Biochemist: Our starting design is an antibody Fv against a DUF2384 domain-containing protein from Microbacteriaceae, with each chain numbered sequentially.

Target: MDVVEYGSWRRAGDEARELTIAQIATRRREVLGVRLVAYIGGEGTTSVVGAWVEGRAVPSADSDARLRTAFHALGILLERWDAVTIQSWFKGMNPLLGDVSPSRFLRERAPEAASDVLVAARFAMIS

Starting design: VH: QVKLQQSGAEFVKAGASVKLSCKTSGYDFDMRNIHWVKQSPGQGLEWIGEIDLIFDNINYNQKFKGKATLTVDKSSSTAYMHLNSLTSEDSAVYYCTSLTYSSSSWGQGTTVTVSS VL: DIELTQSPLSLPVSLGDQASISCTSSQSFGLFISLNLRHWYLQKPGQSPKLLIYTTSKRASGVPDRFSGSGSGTDFTLKISRVEAADLGIYFCSQSPGIPYTFGGGTKLEIK

Structure prediction before any mutation:
């Protein structure tokens, strides 16, 4: 059975594609926290998030793609869940992701594979 | 720029314990997992475990549960591995390493020699 | 555990030869085929292992283009198009992030 795409999920996908990383970091930092944002992006320091917000640096293409996927997943999960629950989901082991967390999956995979996190997020919303 | 400095060689008797150290620099200490790897004579590599500092999670290879204990001291950016009840089978080179998607940084290795 | 079987265990070559090393995993990685990453390391005499190839085919920073990786399914291969003296040592395949992380048994690349 094909997953029906809801309007809010399409809007989350559109925002993840269209916003700058500075806008993404600014709008979602309070939900995920600076440390998780830097971790998902594959960065070695948390100060880099401030640099992105202030326009003093741009993320690598890989960091950009990872963060946009995380932002997209976040938008899907906000349909039903509050920030605390979403953070727990990003940090908790996920069977659809080979028993690693979505955060670790995003950090440690090629950005092209990150779409599996969106599948997992959509599954969480239907279950 | 990421650098891992390991402690010096250990010469210990069977039954003793040893605590190996791995001091890191060049990144925020909690932004990378620290892994430990054993290289046995004959050059086989075995993963011992990792500390995931973001999530305060430690994963062990089941083979090394009870043998190795992984800890950190965040204030000194240092990871530790404690090996207990040493036998001659524990004689090896032990590496700490920080692995990412596209890079690896390895310490220089610490040789542990266990005598009877 | 995901076991990695390397072949050959010893690979004598002349300088300038092409070399090929294979690695086979004991398990398929499930419906989400991105779950397992496959890597190659070189350990030169007296040194720590160094990453050469990550994610099957991508070269780590500073690795010459004479190194290439390929693979699909359970099999992956490292090729060296023209072996140089600096390439001698022991090659390990590995997989992550399946726990435990595992390594192949090693292939010693050495001069005939």
């Amino acid at each position: 059975m094909d997953v029906v795409e809801y309007g809010s999920w399409r809007r989350a996908g559109d925002e993840a594609r269209e916003l700058t990383i500075a806008q993404i970091a600014t709008r979602r930092r309070e939900v995920l926290g600076v440390r998780l944002v830097a971790y998902i992006g594959g960065e070695g320091t948390t100060s880099v998030v401030g640099a992105w917000v202030e326009g003093r640096a741009v993320p690598s293409a890989d960091s950009d793609a990872r963060l946009r996927t995380a932002f997209h997943a976040l938008g899907i999960l906000l349909e039903r869940w509050d920030a605390v629950t979403i953070q727990s989901w990003f940090k908790g082991m996920n069977p659809l992701l080979g028993d690693v967390s979505p955060s670790r999956f995003l950090r440690e995979r090629a950005p092209e594979a990150a779409s599996d996190v969106l599948v997992a997020a959509r599954f969480a919303m239907i279950s | 720029q990421v650098k891992l400095q390991q402690s010096g060689a250990e010469f210990v008797k069977a039954g003793a314990s040893v605590k190996l150290s791995c001091k890191t620099s060049g990144y925020d200490f909690d932004m990378r997992n620290i892994h430990w790897v054993k290289q046995s004579p004959g050059q086989g590599l075995e993963w011992i475990g990792e500390i995931d500092l973001i999530f305060d999670n430690i994963n062990y290879n089941q083979k090394f549960k009870g043998k190795a204990t992984l800890t950190v001291d965040k204030s000194s950016s240092t990871a530790y591995m404690h090996l207990n009840s040493l036998t001659s089978e524990d004689s090896a080179v032990y590496y700490c390493t920080s692995l990412t998607y596209s890079s690896s940084s390895w310490g220089q290795g610490t040789t542990v020699t266990v005598s009877s | 555990d995901i076991e990695l079987t390397q072949s050959p265990l010893s690979l004598p070559v002349s300088l300038g030869d092409q070399a090929s090393i294979s690695c086979t995993s004991s398990q398929s990685f499930g419906l989400f085929i991105s779950l397992n990453l496959r890597h190659w390391y070189l350990q030169k005499p007296g040194q720590s292992p160094k990453l050469l190839i990550y994610t099957t085919s991508k070269r780590a920073s500073g690795v010459p283009d004479r190194f290439s990786g390929s693979g699909s399914g359970t099999d992956f291969t490292l090729k060296i198009s023209r072996v140089e003296a600096a390439d001698l040592g022991i090659y390990f395949c590995s997989q992550s992030p399946g726990i435990p992380y595992t390594f192949g048994g090693g292939t010693k690349l050495e001069i005939k």

How does it sit?

Structural biologist: All structures and binding effects here come from computation, not measurement. Heavy-chain CDR-H1 and CDR-H2 cover the target's R35–Y39 helical stretch, with CDR-H1 reaching its G44–T46 loop. Heavy-chain Y101 lies against target E108–A110, while light-chain CDR-L1 meets target L96–G98, F105 and R109.

Biochemist: What comes of D to G at heavy-chain position 30, with Y to F at light-chain 101?

Structural biologist: Computed binding goes down. The aspartate forms a salt bridge with target R35, and the tyrosine hydrogen-bonds to target R104. Neither new side chain can do that, but the modelled placement is too uncertain to show new contacts. The start remains the baseline.

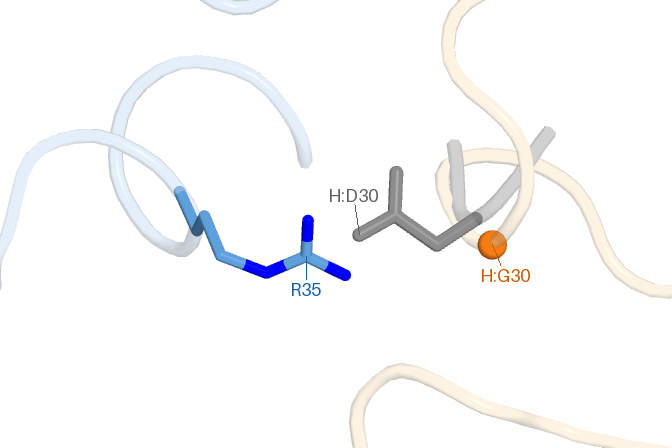
Heavy-chain D to G at 30 near target R35, with old side chains gray, new ones orange and target residues blue. In every panel, a dashed line is a polar contact in that particular model; the description keeps to bonds found in a majority of the models.

Biochemist: And L to F at light-chain 37, again with Y to F at light-chain 101?

Structural biologist: That design is predicted to bind far more weakly. The leucine rests against target R109, where a ring may be too bulky, and the tyrosine's hydroxyl is gone again. Without a reliable pose, the cause stays uncertain.

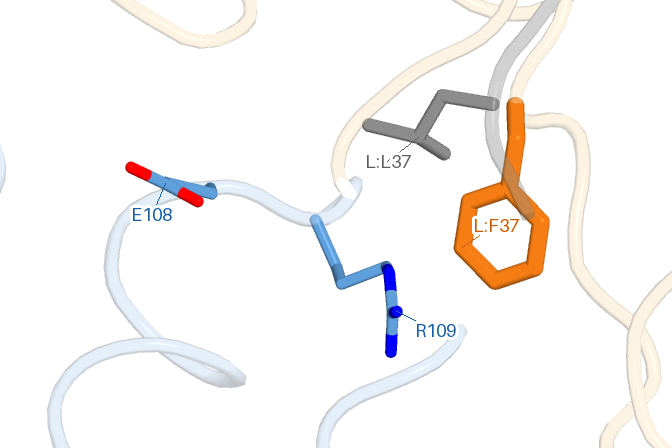
Light-chain L to F at 37, with target E108 and R109.

Biochemist: Take I to F at heavy-chain 54 and F to K at light-chain 32.

Structural biologist: Computed binding goes up sharply, making this the baseline. Heavy-chain F54 keeps the isoleucine's contacts with target R35 and Y39 and adds L36, so a broad ring plausibly covers that helical surface better. Light-chain K32 gives up packing on target L96 and only grazes D116, and light-chain Y101 loses its hydrogen bond. Neither replacement can be credited alone.

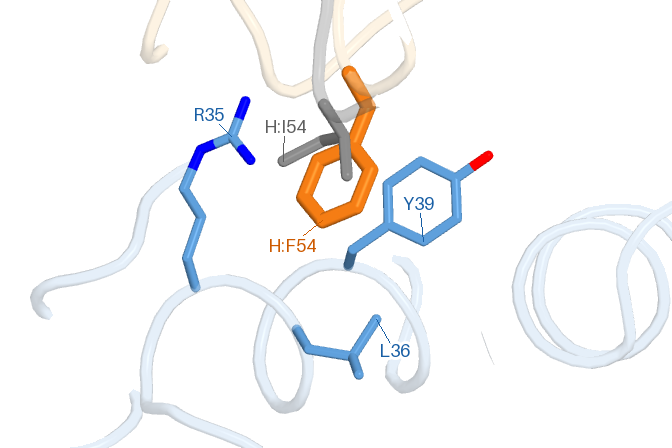
Heavy-chain I to F at 54, with target R35, L36 and Y39.

Biochemist: What about heavy-chain Y to T at 27 and D to Y at 30, plus light-chain I to H at 33?

Structural biologist: It is a better predicted binder and becomes the baseline. Heavy-chain Y30 trades the salt bridge for packing against target R35 and a hydrogen bond to T46. Heavy-chain T27 still touches target G44, while light-chain 33 has no lasting contact either way. Light-chain Y101 regains its bond, and heavy-chain R32 no longer sits near target R107, perhaps easing repulsion.

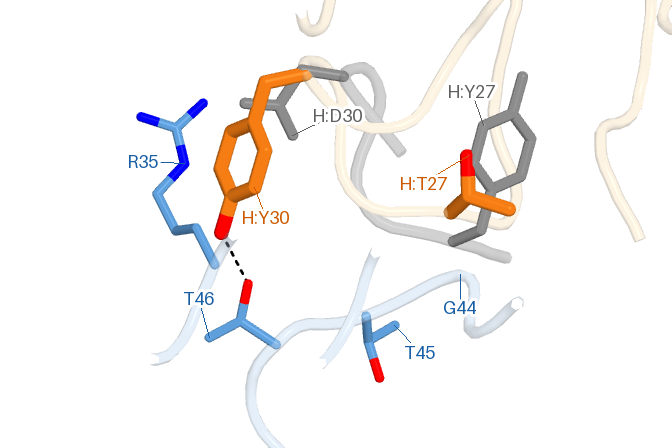
Heavy-chain D to Y at 30 and Y to T at 27, with target R35, G44, T45 and T46.

Biochemist: Then F to V at heavy-chain 55 and H to L at light-chain 33?

Structural biologist: This is predicted to bind more tightly, so both carry into the baseline. Heavy-chain V55 leaves target Y39 but keeps K91, which heavy-chain F54 now reaches too. A smaller neighbour may let that ring settle, although heavy-chain Y30 loses its hydrogen bond. Light-chain 33 still makes no stable contact.

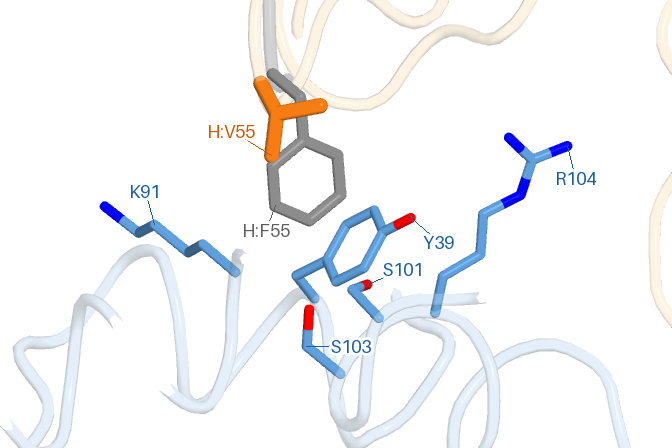
Heavy-chain F to V at 55, with target Y39, K91, S101, S103 and R104.

Biochemist: How about N to K at heavy-chain 33 with L to V at light-chain 37?

Structural biologist: The pair is predicted to diminish binding greatly. The asparagine only brushes target R104 and E108. Lysine pairs with E108 but brings positive charge beside R104, whose salt bridge with heavy-chain D52 disappears. The shorter valine loses target R109, and light-chain K58 loses its salt bridge to target E112.

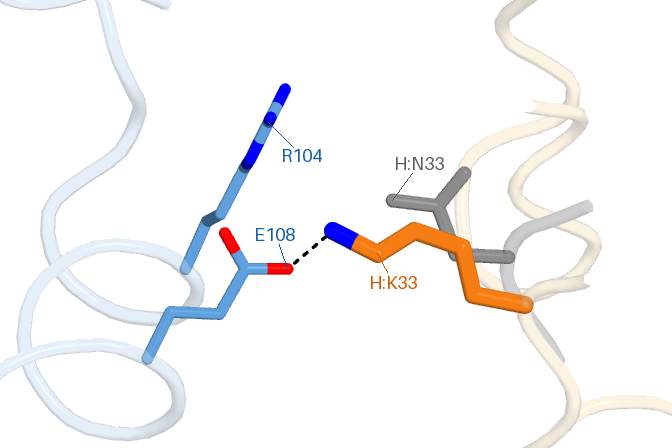
Heavy-chain N to K at 33, with target R104 and E108.

Biochemist: Consider heavy-chain N to T at 33 and Y to R at 101, with light-chain K to D at 32.

Structural biologist: Computed binding drops steeply. Heavy-chain 101 abandons its packing on target E108–A110, and the arginine lands near target R66, a likely repulsion. Heavy-chain T33 only skims target R104, and light-chain 32 has no steady contact before or after. Heavy-chain T27 and D28 also lose their hold on target G44.

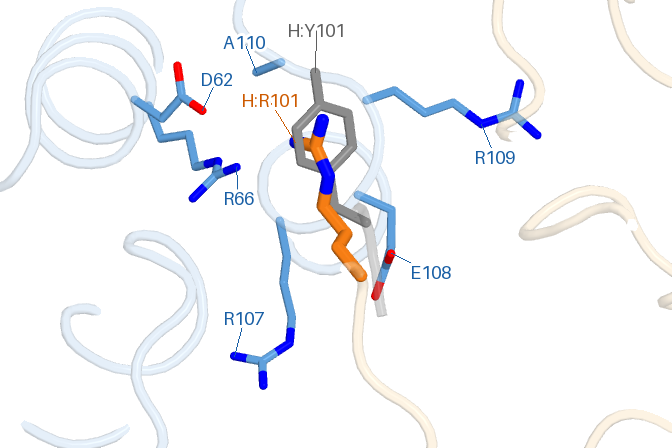
Heavy-chain Y to R at 101, with target D62, R66 and R107–A110.

Biochemist: And just Y to R at heavy-chain 101 with K to D at light-chain 32?

Structural biologist: It is also a far poorer predicted binder, so the loss doesn't require the threonine. The pose shifts, and the arginine hydrogen-bonds to the target backbone at G41 and R107 while pressing against R66. Light-chain L35 loses target L97, F105 and R109.

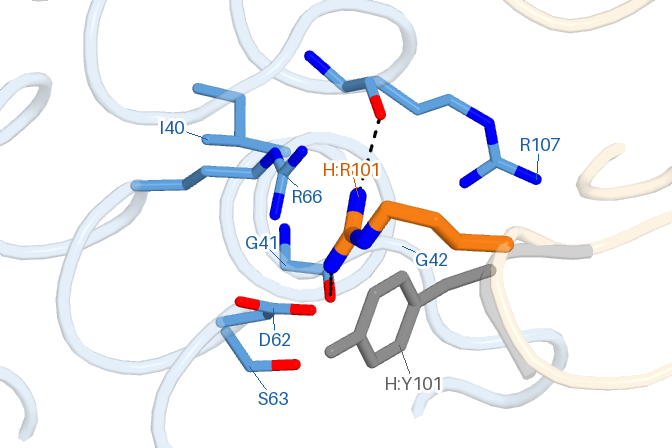
Heavy-chain Y to R at 101, with the old binder laid onto the new pose and target I40–G42, D62, S63, R66 and R107 drawn.

Biochemist: Suppose heavy-chain Y to R at 101 comes with heavy-chain Y to D at 30 and light-chain S to E at 96.

Structural biologist: Computed binding falls. Here the arginine stays on target E108 and R109, bonding to their backbone, but sits near R109's positive charge. Light-chain E96 puts an acid near target E108, where serine has no regular contact. Heavy-chain D30 swaps packing on target R35 for a backbone hydrogen bond, and heavy-chain D28 loses its bonds to target G44 and T46.

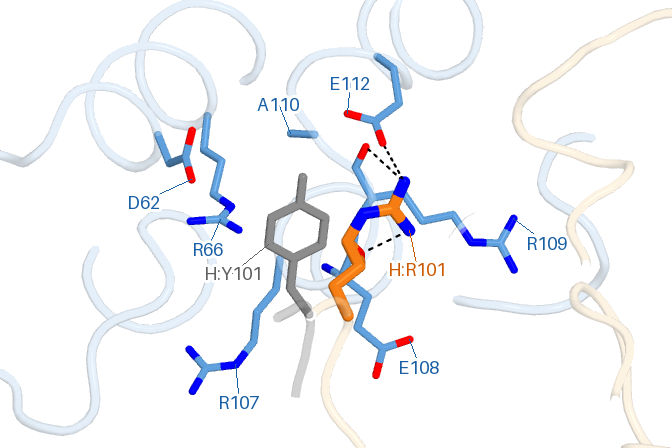
Heavy-chain Y to R at 101, with target D62, R66, R107–A110 and E112.

Biochemist: What of heavy-chain T to Y at 27 and Y to D at 30, with light-chain L to S at 35?

Structural biologist: That is predicted to bind much more weakly. The heavy-chain reversions keep target G44 and restore the R35 salt bridge. Light-chain S35 retains the backbone bond to target R109 but loses the leucine's packing on L97 and F105. That hydrophobic patch probably wants a nonpolar partner, though the reversions may contribute.

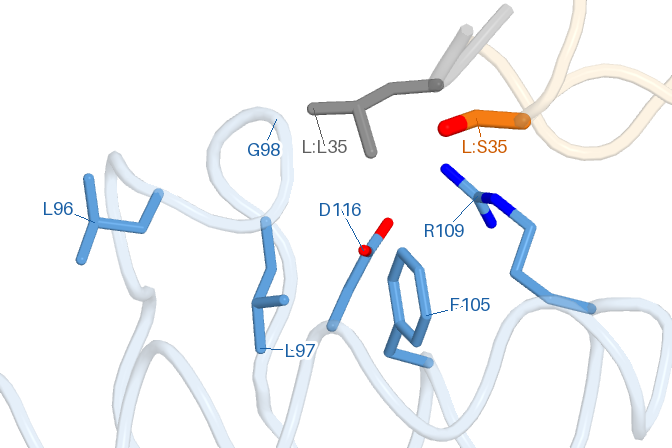
Light-chain L to S at 35, with target L96–G98, F105, R109 and D116.

Biochemist: And D to E at heavy-chain 28 with S to E at light-chain 96?

Structural biologist: It is a poorer predicted binder. Heavy-chain E28 keeps the aspartate's contacts with target G44–T46 and adds a hydrogen bond to T46. Light-chain E96 again approaches target E108, suggesting repulsion, and light-chain L35 loses its backbone bond to target R109.

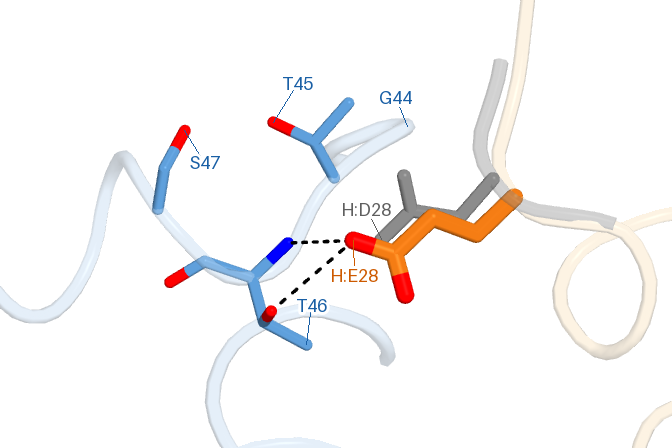
Heavy-chain D to E at 28, with target G44–S47.

Biochemist: Within the light chain, what about S to G at 34 and L to V at 37?

Structural biologist: Computed binding goes down. Position 34 makes only glancing contact either way. Valine again fails to pack on target R109, perhaps being too short, and light-chain L35 slips off target L97.

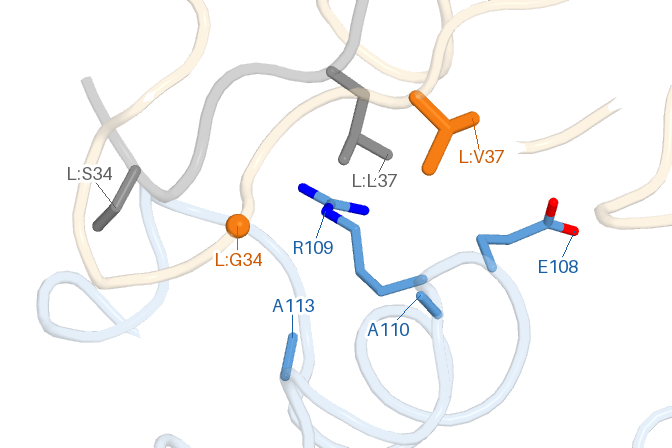
Light-chain L to V at 37 and S to G at 34, with target E108–A110 and A113.

Biochemist: Take heavy-chain D to N at 28, Y to F at 30 and Y to D at 101.

Structural biologist: Together they are predicted to diminish binding severely. Heavy-chain N28 keeps target G44 but loses T45 and T46, and F30 scarcely reaches target R35. Heavy-chain D101 gains backbone bonds and a salt bridge with target R109, but no longer packs on E108 or A110. The new polar contacts apparently don't repay the lost ones.

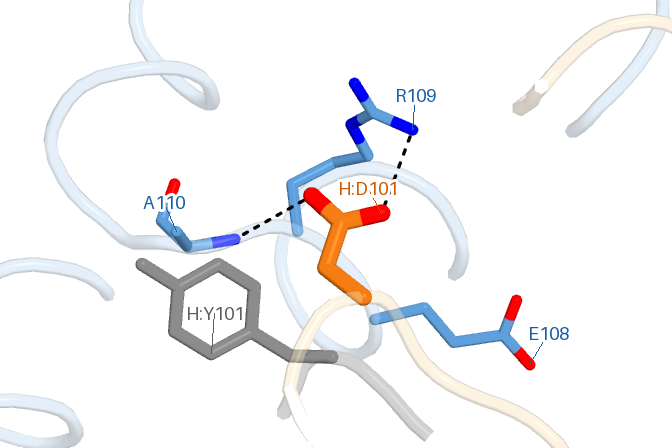
Heavy-chain Y to D at 101, with the old binder laid onto the new pose and target E108–A110 drawn.

Biochemist: And D to E at heavy-chain 28 with S to G at light-chain 34?

Structural biologist: The design is predicted to bind more weakly. The glutamate again preserves and extends the contacts with target G44–T46, while glycine loses only serine's faint touch on target R109. The contacts don't explain this decline.

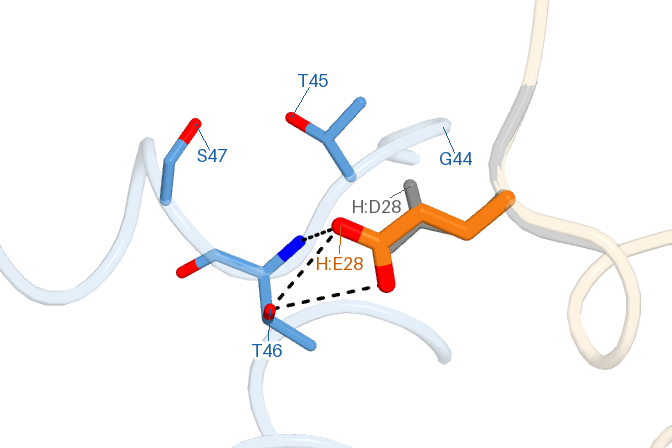
Heavy-chain D to E at 28, with target G44–S47.

Biochemist: Which design comes out best?

Structural biologist: The baseline with heavy-chain T27, Y30, F54 and V55 and light-chain K32 and L33. It is a far better predicted binder than the start, with a confidently modelled interface.

Final design: VH: QVKLQQSGAEFVKAGASVKLSCKTSGTDFYMRNIHWVKQSPGQGLEWIGEIDLFVDNINYNQKFKGKATLTVDKSSSTAYMHLNSLTSEDSAVYYCTSLTYSSSSWGQGTTVTVSS VL: DIELTQSPLSLPVSLGDQASISCTSSQSFGLKLSLNLRHWYLQKPGQSPKLLIYTTSKRASGVPDRFSGSGSGTDFTLKISRVEAADLGIYFCSQSPGIPYTFGGGTKLEIK

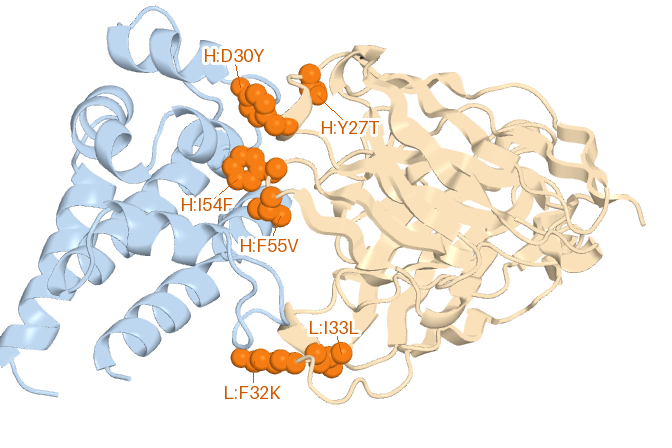
The final complex, with the target pale blue, the binder pale orange and side chains that differ from the start as orange spheres.

Biochemist: So what does this target want?

Structural biologist: Replacements came in groups, so individual preferences are inferences. In the heavy chain, the predictions favor aromatics at 30 and 54 against the target's R35 helix, a smaller nonpolar residue at 55, aspartate at 28 on the G44–T46 loop, and tyrosine at 101 across E108–A110. In the light chain, they favor leucine at 35 on target L97 and F105, leucine at 37 on R109, and K58 opposite E112. Target R104 is served by heavy-chain E50 and D52 and light-chain Y101.

They argue against lysine at heavy-chain 33, a charged residue at heavy-chain 101, an acid at light-chain 96, and shrinking either of those light-chain leucines. Preserving packing is favored over trading it for another salt bridge or hydrogen bond.